Nanobody design against a DUF501 domain-containing protein

The target was a DUF501 domain-containing protein from Halobacteroidaceae.

Target sequence, possibly one domain of the protein: MKCTKRDLEILEKQLGRKPRNVVEIATRCKNTNPQVIVTSPILEKKDSVGIFPTTFWLACPELNYRISKLESKGLVQEIQDEILSDEELSRQLEEAHKNYANYRLNLVDKDRLEELKSNNYGQYKVLKDSGVGGILEFDGIKCLHTHYAHYLVDKINPVGKKVDELLVEEYGTTEIEECCVDCSSSEED

Starting nanobody, numbered sequentially rather than by an antibody scheme: EVQLVESGGGVVQPGGSLRLSCAASGFTFSRYQMSWVRQAPGKGPEWVSSIGPRGRSTLYADSVKGRFTISRDNSKNTLYLQMNSLRPEDTALYYCARDQGFYVNLFGDDYSGHSSQGTLVTVSS

Modelled complex:
């Protein structure tokens, strides 16, 4: 979904700062606000380039809050241990990392990617070969926010699926009913 | 509370070696990949190297590949950077970070957002 000027204004309120790397809106909540955004893996700077391997960002403040509470309970370790003890879940996690890496790589212009391959091979390798959120070892996980954002887009992330189940168990739903910004101010556009 | 404390910096002549350490506390170190970042005087932060949670995968910036080696000891919650064949352009403040990436990328912030002080490496004759 194309990211509009209004979407950027809402994102600034959701995030507390103006985002720079937004490519598009991947998912929206019931109030039509950005829920998951797609970010560019490359940030152009005056004299250099930054590489940002985190492609899907969870923008919804209430979902971020709820997931942060799960992390404070130590559930990252519990989820990782559960996945590592199960061959099928481990396979699904590796596939999720590969899916994520492929999506990120396809956001990069081919000429730019070839330039990186030639001139900055370490950065090229991160873009090509790292998984969810830039993780290097595909039997591991990043923070739950990143995995859940991927899950909301493509439903193949087993960590994200577990987070979804835990959110339903704790809150009865993953849908956020309250508008995170003033929804009544948006008549034009 | 997450704490990262760097040490091992100092003054060394070109061609010399140093080994940096980063002591981690306040989180489960073995669950996170880690990175070294450096900031030269008057320049923005520059990513140097990353290592996976188990130490099995490593990546390096082209400017340090073949000269620097990142490693970790999960039993001691410690990250290392072995720096060999040092050059004057390696002069910088070095610090470690958990590789959390996206928040910084989204706002364009450099990697320097951690609360650590870093360790200074000076390469000069």
């Amino acid at each position: 979904m194309k990211c509009t000027k209004r979407d950027l204004e809402i994102l600034e309120k959701q995030l507390g700062r103006k985002p720079r790397n937004v490519v598009e809106i991947a998912t929206r909540c019931k109030n039509t606000n950005p829920q998951v955004i797609v970010t560019s893996p490359i940030l152009e700077k005056k004299d250099s380039v930054g590489i940002f391997p985190t492609t899907f960002w969870l923008a919804c403040p209430e979902l971020n809050y709820r997931i942060s509470k799960l992390e404070s309970k130590g559930l990252v370790q519990e989820i990782q241990d559960e996945i590592l003890s199960d061959e099928e879940l481990s396979r699904q996690l590796e596939e999720a990392h590969k899916n994520y890496a492929n999506y990120r790589l396809n956001l990069v212009d081919k000429d730019r990617l070839e330039e990186l391959k030639s001139n900055n091979y370490g950065q090229y390798k991160v873009l090509k070969d790292s998984g969810v959120g830039g993780i290097l070892e595909f039997d591991g996980i990043k923070c739950l926010h990143t995995h859940y954002a991927h899950y909301l887009v493509d439903k193949i992330n087993p960590v994200g699926k577990k987070v979804d189940e835990l959110l339903v168990e704790e809150y009865g739903t993953t849908e956020i009913e309250e508008c995170c910004v003033d929804c009544s101010s948006s008549e034009e556009d | 509370e997450v704490q990262l404390v760097e040490s091992g910096g100092g003054v060394v002549q070109p061609g010399g070696s140093l080994r940096l350490s980063c002591a981690a506390s306040g989180f489960t170190f073995s669950r996170y990949q880690m990175s070294w970042v450096r900031q030269a005087p008057g320049k923005g932060p520059e990513w140097v190297s990353s290592i996976g949670p188990r130490g099995r995968s490593t990546l390096y910036a082209d400017s340090v590949k073949g000269r620097f080696t990142i490693s970790r000891d999960n039993s001691k919650n410690t990250l290392y950077l072995q720096m060999n064949s040092l050059r004057p352009e390696d002069t910088a403040l070095y610090y470690c970070a958990r590789d959390q990436g996206f928040y910084v990328n989204l706002f364009g912030d450099d990697y320097s957002g951690h609360s650590s002080q870093g360790t200074l490496v000076t390469v000069s004759s």

All structures and binding outcomes here are predictions from a modeled interface, not measurements.

Round 1 swapped Arg54 to Leu in the binder's CDR2, and predicted binding was unchanged. The starting design had no reliable pose, so there were no earlier contacts to compare. Leu54 hydrogen-bonded to target Glu137 through its backbone, which does not require a leucine side chain. The starting design remained the incumbent, the best design so far.

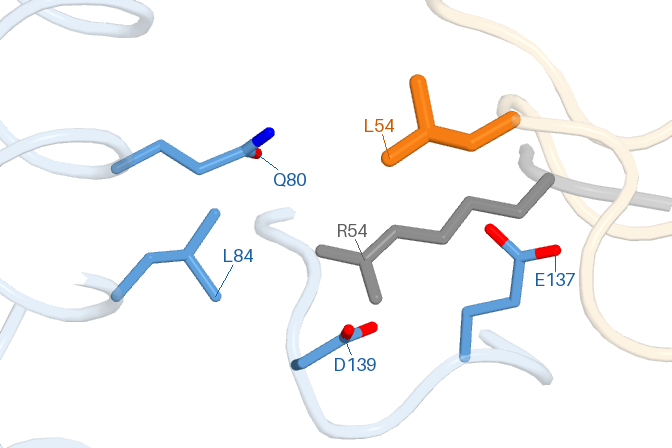
Arg54 to Leu near target Glu137 and Asp139, with the old side chain in gray, the new one in orange and target residues in blue. The close-ups each come from a single predicted structure, whose polar contacts are dashed; the text counts only contacts that most of the models share.

Round 2 changed Phe102 to Leu in CDR3 and was predicted to be neutral. The side chain stayed hydrophobic but lost its ring, and the nanobody still could not be placed with confidence.

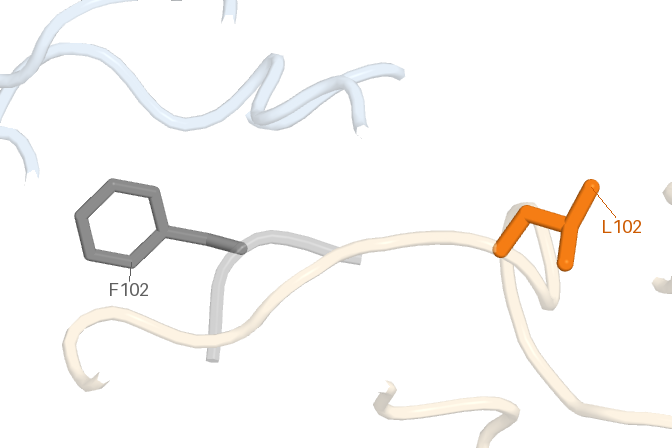
Phe102 to Leu, with the old binder laid onto the new pose and no target residue close enough to draw.

Round 3 tried Phe102 to Tyr, with no expected effect on affinity. Keeping the ring and adding a hydroxyl left the pose just as uncertain, and neither swap at this position was kept.

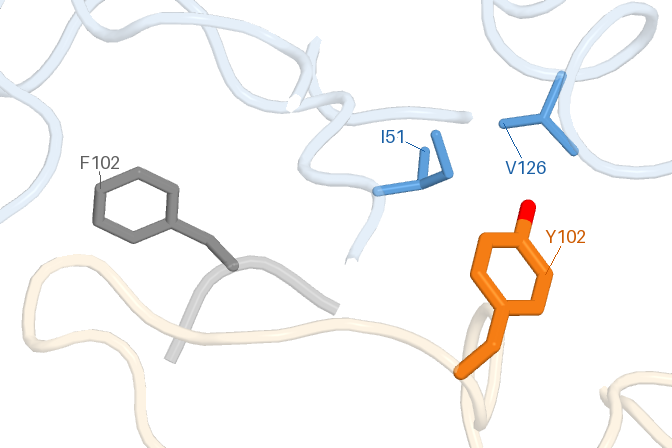
Phe102 to Tyr near target Ile51 and Val126, with the old binder laid onto the new pose.

Round 4 combined Asn105 to Tyr with Leu106 to Trp, and the pair underperformed the incumbent in silico. Adjacent large aromatics may have been hard to accommodate in CDR3, but without a trustworthy pose there were no contacts to test that idea.

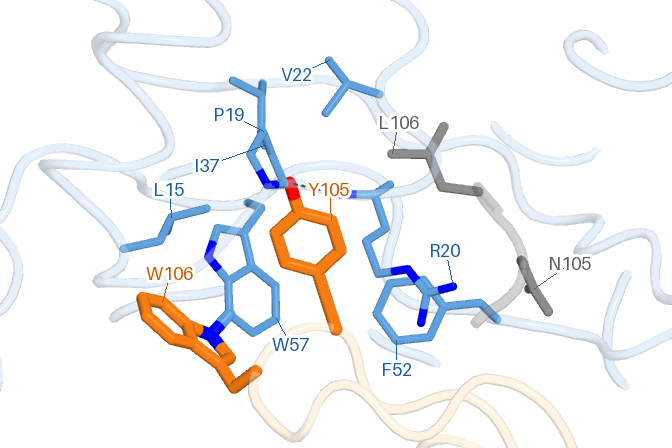
Asn105 to Tyr and Leu106 to Trp near target Leu15, Phe52 and Trp57, with the old binder laid onto the new pose.

In round 5, Arg56 to Asp in CDR2 and Leu106 to Ile in CDR3 were together expected to reduce affinity. One swap reversed a charge, and the other moved a side-chain branch closer to the backbone. The binding mode stayed unresolved, and the loss could not be assigned to either.

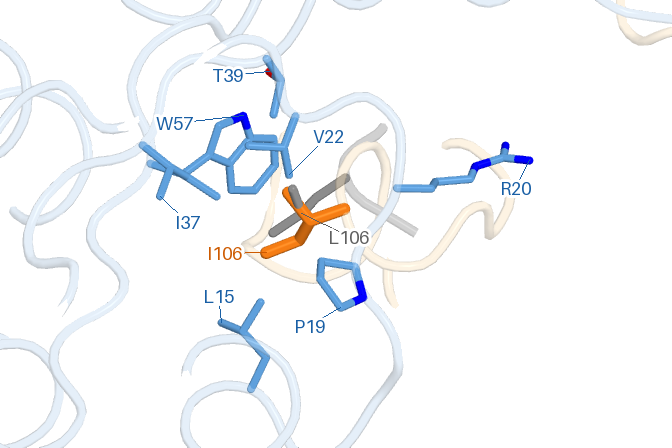
Leu106 to Ile among target Leu15, Pro19, Ile37 and Trp57.

Round 6 paired Arg31 to Ser in CDR1 with Asn105 to Gly in CDR3, leaving predicted binding about the same. Ser31 hydrogen-bonded to Gln77 on a target helix, while Gly105 made no persistent contact. The polar contact brought no net advantage, and the pair was dropped.

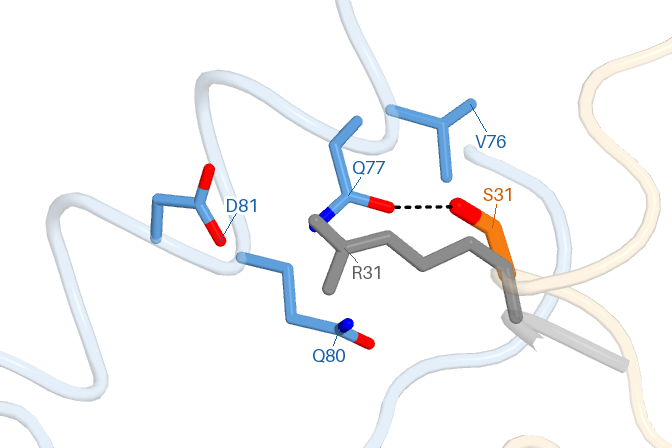
Arg31 to Ser beside target Val76, Gln77, Gln80 and Asp81.

Round 7 introduced Tyr103 to Arg and Asn105 to Asp, a combination predicted to be neutral. Placing opposite charges in CDR3 did not settle the nanobody on the target, so no partner could be identified for either.

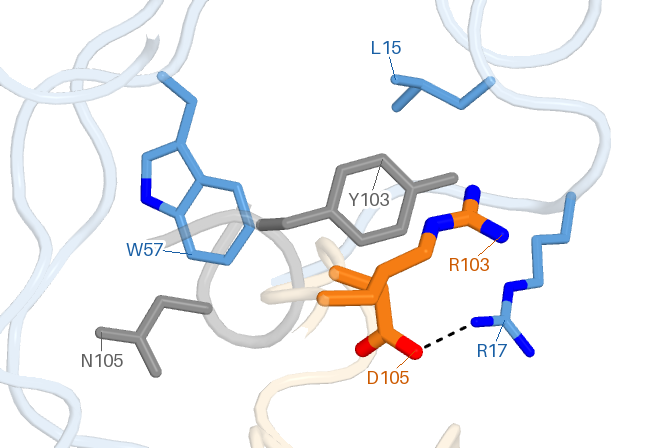
Tyr103 to Arg and Asn105 to Asp near target Leu15, Arg17 and Trp57, with the old binder laid onto the new pose.

Round 8 changed Gln33 to Ser at the end of CDR1, and computed affinity held level. The side chain became much shorter while staying polar, but its contacts were uncertain both before and after.

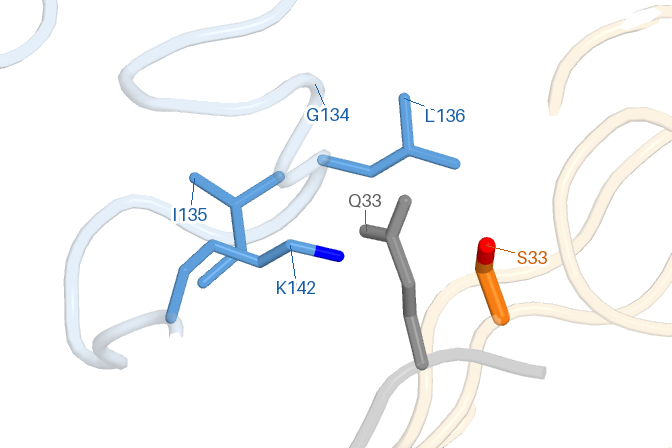
Gln33 to Ser beside target Gly134, Ile135, Leu136 and Lys142.

Round 9 made Ser50 to Thr at the start of CDR2 and Asp99 to Tyr at the base of CDR3, and the variant roughly matched the incumbent in silico. Adding a methyl group and trading an acid for an aromatic ring gave no dependable pose to interpret.

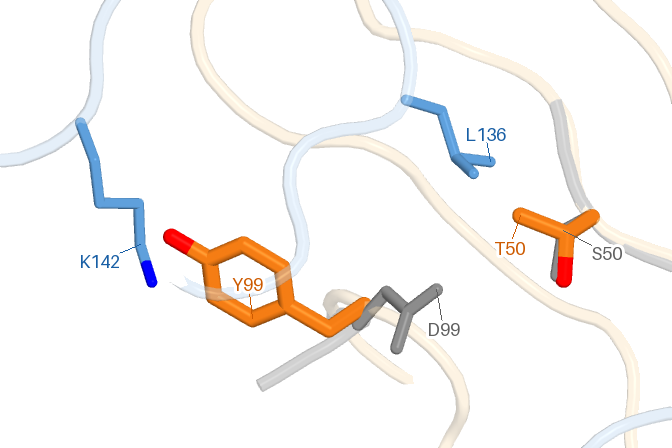
Ser50 to Thr and Asp99 to Tyr near target Leu136 and Lys142, with the old binder laid onto the new pose.

In round 10, Tyr103 to Phe with Phe107 to Gln left predicted binding unchanged. One CDR3 position lost a hydroxyl and the other became polar, while the placement of the loop remained in doubt.

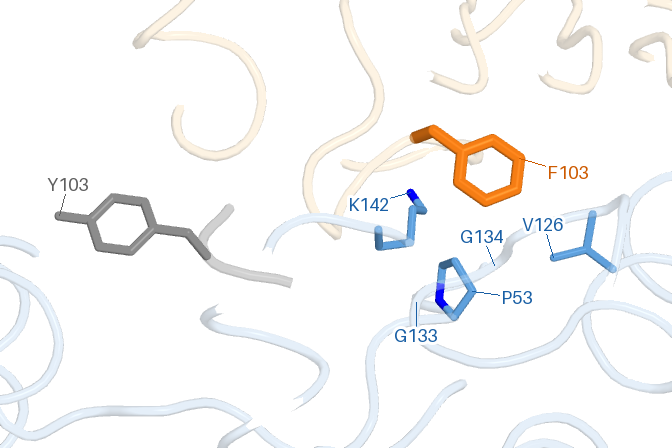
Tyr103 to Phe near target Pro53, Val126 and Gly134, with the old binder laid onto the new pose.

Round 11 swapped Tyr103 to Leu and Phe107 to Tyr, and was also predicted to be neutral. Again no contacts could be trusted, so the apparent tolerance of these positions says little about their role in a well-seated binder.

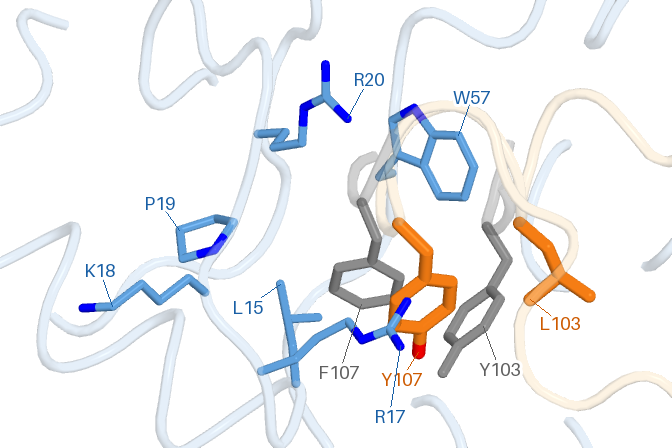
Tyr103 to Leu and Phe107 to Tyr with target Leu15, Arg17, Lys18 and Trp57.

Round 12 joined Leu59 to Lys, on the strand leaving the CDR2 loop, with Asn105 to Asp, and was predicted to diminish binding. Asp105 had been part of a neutral pair in round 7, which casts suspicion on Lys59, though the swap was never isolated and no reliable pose explained the loss. The starting design was still the incumbent.

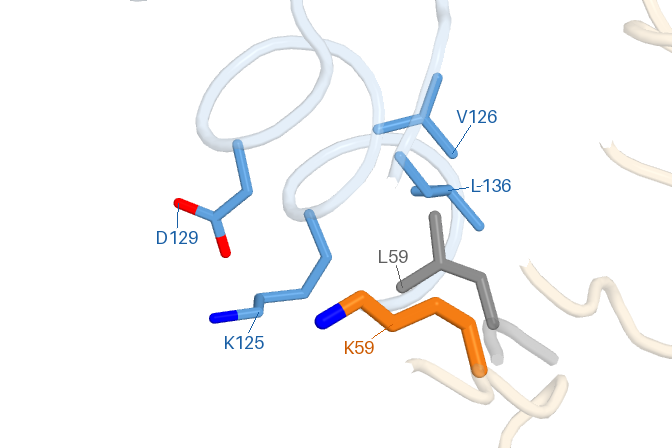
Leu59 to Lys beside target Lys125, Val126, Asp129 and Leu136.

Round 13 combined Arg31 to Lys in CDR1 with Gln100 to Leu in CDR3, and predicted binding improved. Where the incumbent had no settled pose, the variant placed Leu100 against Gly134 and Leu136 in a target loop, while Lys31 only grazed target Gln77 and Gln80. Replacing a polar amide with a hydrocarbon plausibly suited that nonpolar stretch of loop, but neither swap was tested alone. Both were carried forward in the new incumbent.

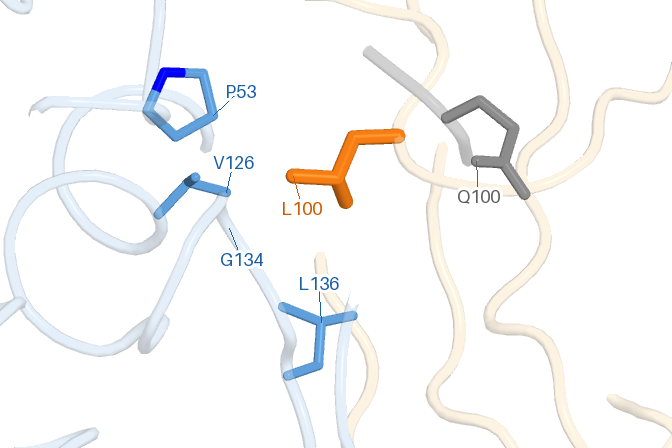
Gln100 to Leu near target Val126, Gly134 and Leu136, with the old binder laid onto the new pose.

Round 14 changed Leu59 to Tyr and was expected to enhance affinity by a large margin. Leu59 had rested against target Lys125 and Leu136. Tyr59 kept those contacts and also reached Val126 and Asp129, suggesting that the larger ring better covered the surface between the target helix and the neighboring loop.

The changes extended beyond that site. Binder framework residue Trp47 gained packing against target Gln123 and Val126, and binder Asp62 gained a hydrogen bond to the backbone of target Gly122. Meanwhile, binder Val104 lost its packing against target Leu43 and Lys45 and its backbone hydrogen bond with Ile51. Closer engagement of the helix apparently outweighed these CDR3 losses, and the variant became the incumbent.

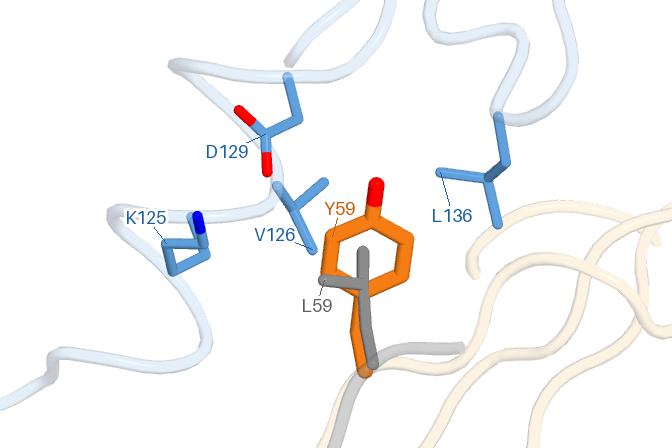
Leu59 to Tyr beside target Lys125, Val126, Asp129 and Leu136.

Round 15 paired Phe102 to Gly with Leu106 to Pro in CDR3 and was predicted to be deleterious. Phe102 had leaned on target Ile51, whereas glycine held no lasting contact. Leu106 had occupied a hydrophobic patch formed by target Leu15, Pro19, Ile37 and Trp57, with a backbone-to-backbone hydrogen bond to Arg20. Pro106 retained only the packing against Ile37 and Trp57, and binder Asp109 also lost its salt bridge to target Arg17.

Proline has a shorter reach and no backbone NH, which could explain the lost contacts at 106. Every variant that replaced Leu106, whether with Trp, Ile or Pro, had weaker predicted binding, suggesting that the patch suits leucine's particular shape. Each also carried a second swap, so this remains an inference. The incumbent was retained.

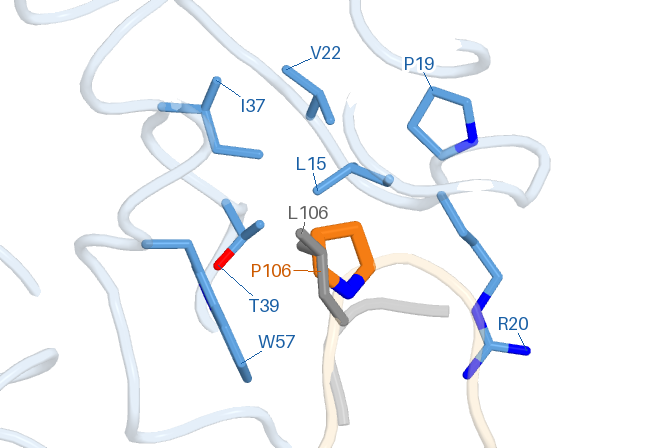
Leu106 to Pro among target Leu15, Pro19, Arg20, Ile37 and Trp57.

Round 16 swapped Lys31 to Arg and Gln33 to Asn in CDR1, and the variant outperformed the incumbent in silico. In the incumbent, Lys31 had hydrogen-bonded to target Gln77, whereas the restored Arg31 lay against Val76 and Lys142. Asn33 preserved the hydrogen bonds that Gln33 had made to the backbone of target Gly134 and Leu136, and extended its packing from Leu136 to include Ile135.

The pose shifted as well. Binder Tyr32 met target Lys142, binder Pro53 met target Ile135, and Tyr59 gained a hydrogen bond to target Asp129. In exchange, binder Leu100 and Phe102 lost their packing against target Leu136 and Ile51, respectively. The shorter amide may have drawn the target loop closer while keeping the same hydrogen bonds. Serine, neutral in round 8, was shorter too, but lacked the amide and was tried before the pose had settled. The contributions of Arg31 and Asn33 could not be separated, and both were kept.

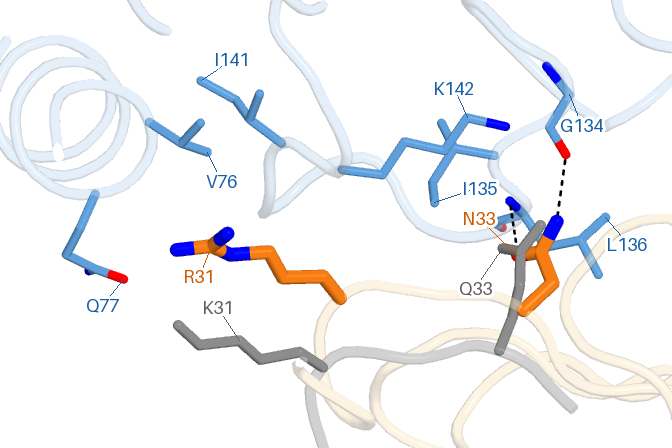
Lys31 to Arg and Gln33 to Asn with target Val76, Gln77, Gly134, Ile135, Leu136 and Lys142.

The round 16 variant was the best design overall, with a confidently modeled interface and predicted binding far better than at the start. Because position 31 had reverted, its net swaps were Gln33 to Asn, Leu59 to Tyr and Gln100 to Leu.

Final sequence: EVQLVESGGGVVQPGGSLRLSCAASGFTFSRYNMSWVRQAPGKGPEWVSSIGPRGRSTYYADSVKGRFTISRDNSKNTLYLQMNSLRPEDTALYYCARDLGFYVNLFGDDYSGHSSQGTLVTVSS

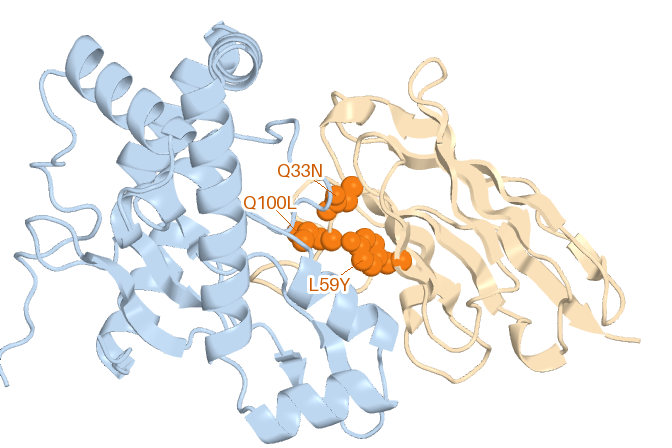
The whole final complex, with the target in pale blue, the binder in pale orange and the side chains that differ from the start as orange spheres.

Taken together, the predictions favored a binder that covers the target helix around Lys125 along with the adjoining loop from Gly134 to Lys142. The clearest preference was for tyrosine at binder position 59, an aromatic side chain able to pack across both and hydrogen-bond to target Asp129, supported on the helix by binder Trp47 and Asp62. Along the target loop, the favored design offered a short amide at 33 to the exposed backbone and used its CDR2 backbone to hydrogen-bond to Glu137. It also matched charges, with binder Arg54 and Arg56 facing target Asp139, and binder Asp99 facing target Lys142, against which Arg31 and Tyr32 packed. These charge pairs were never varied after the pose settled.

In CDR3, the predictions favored keeping leucine at 106 against target Trp57, with its backbone free to bond to Arg20. Around it, nonpolar Val104 met target Phe52, aromatic Phe107 lay along target Leu15, Arg17 and Lys18, and acidic Asp109 paired with Arg17. Leu100 arrived with a predicted gain but was not among the final contacts, so its continued value is uncertain. The changes to avoid, all judged from paired swaps, were replacing Leu106, especially with proline alongside glycine at 102, and more tentatively placing an acid at 56 or a lysine at 59.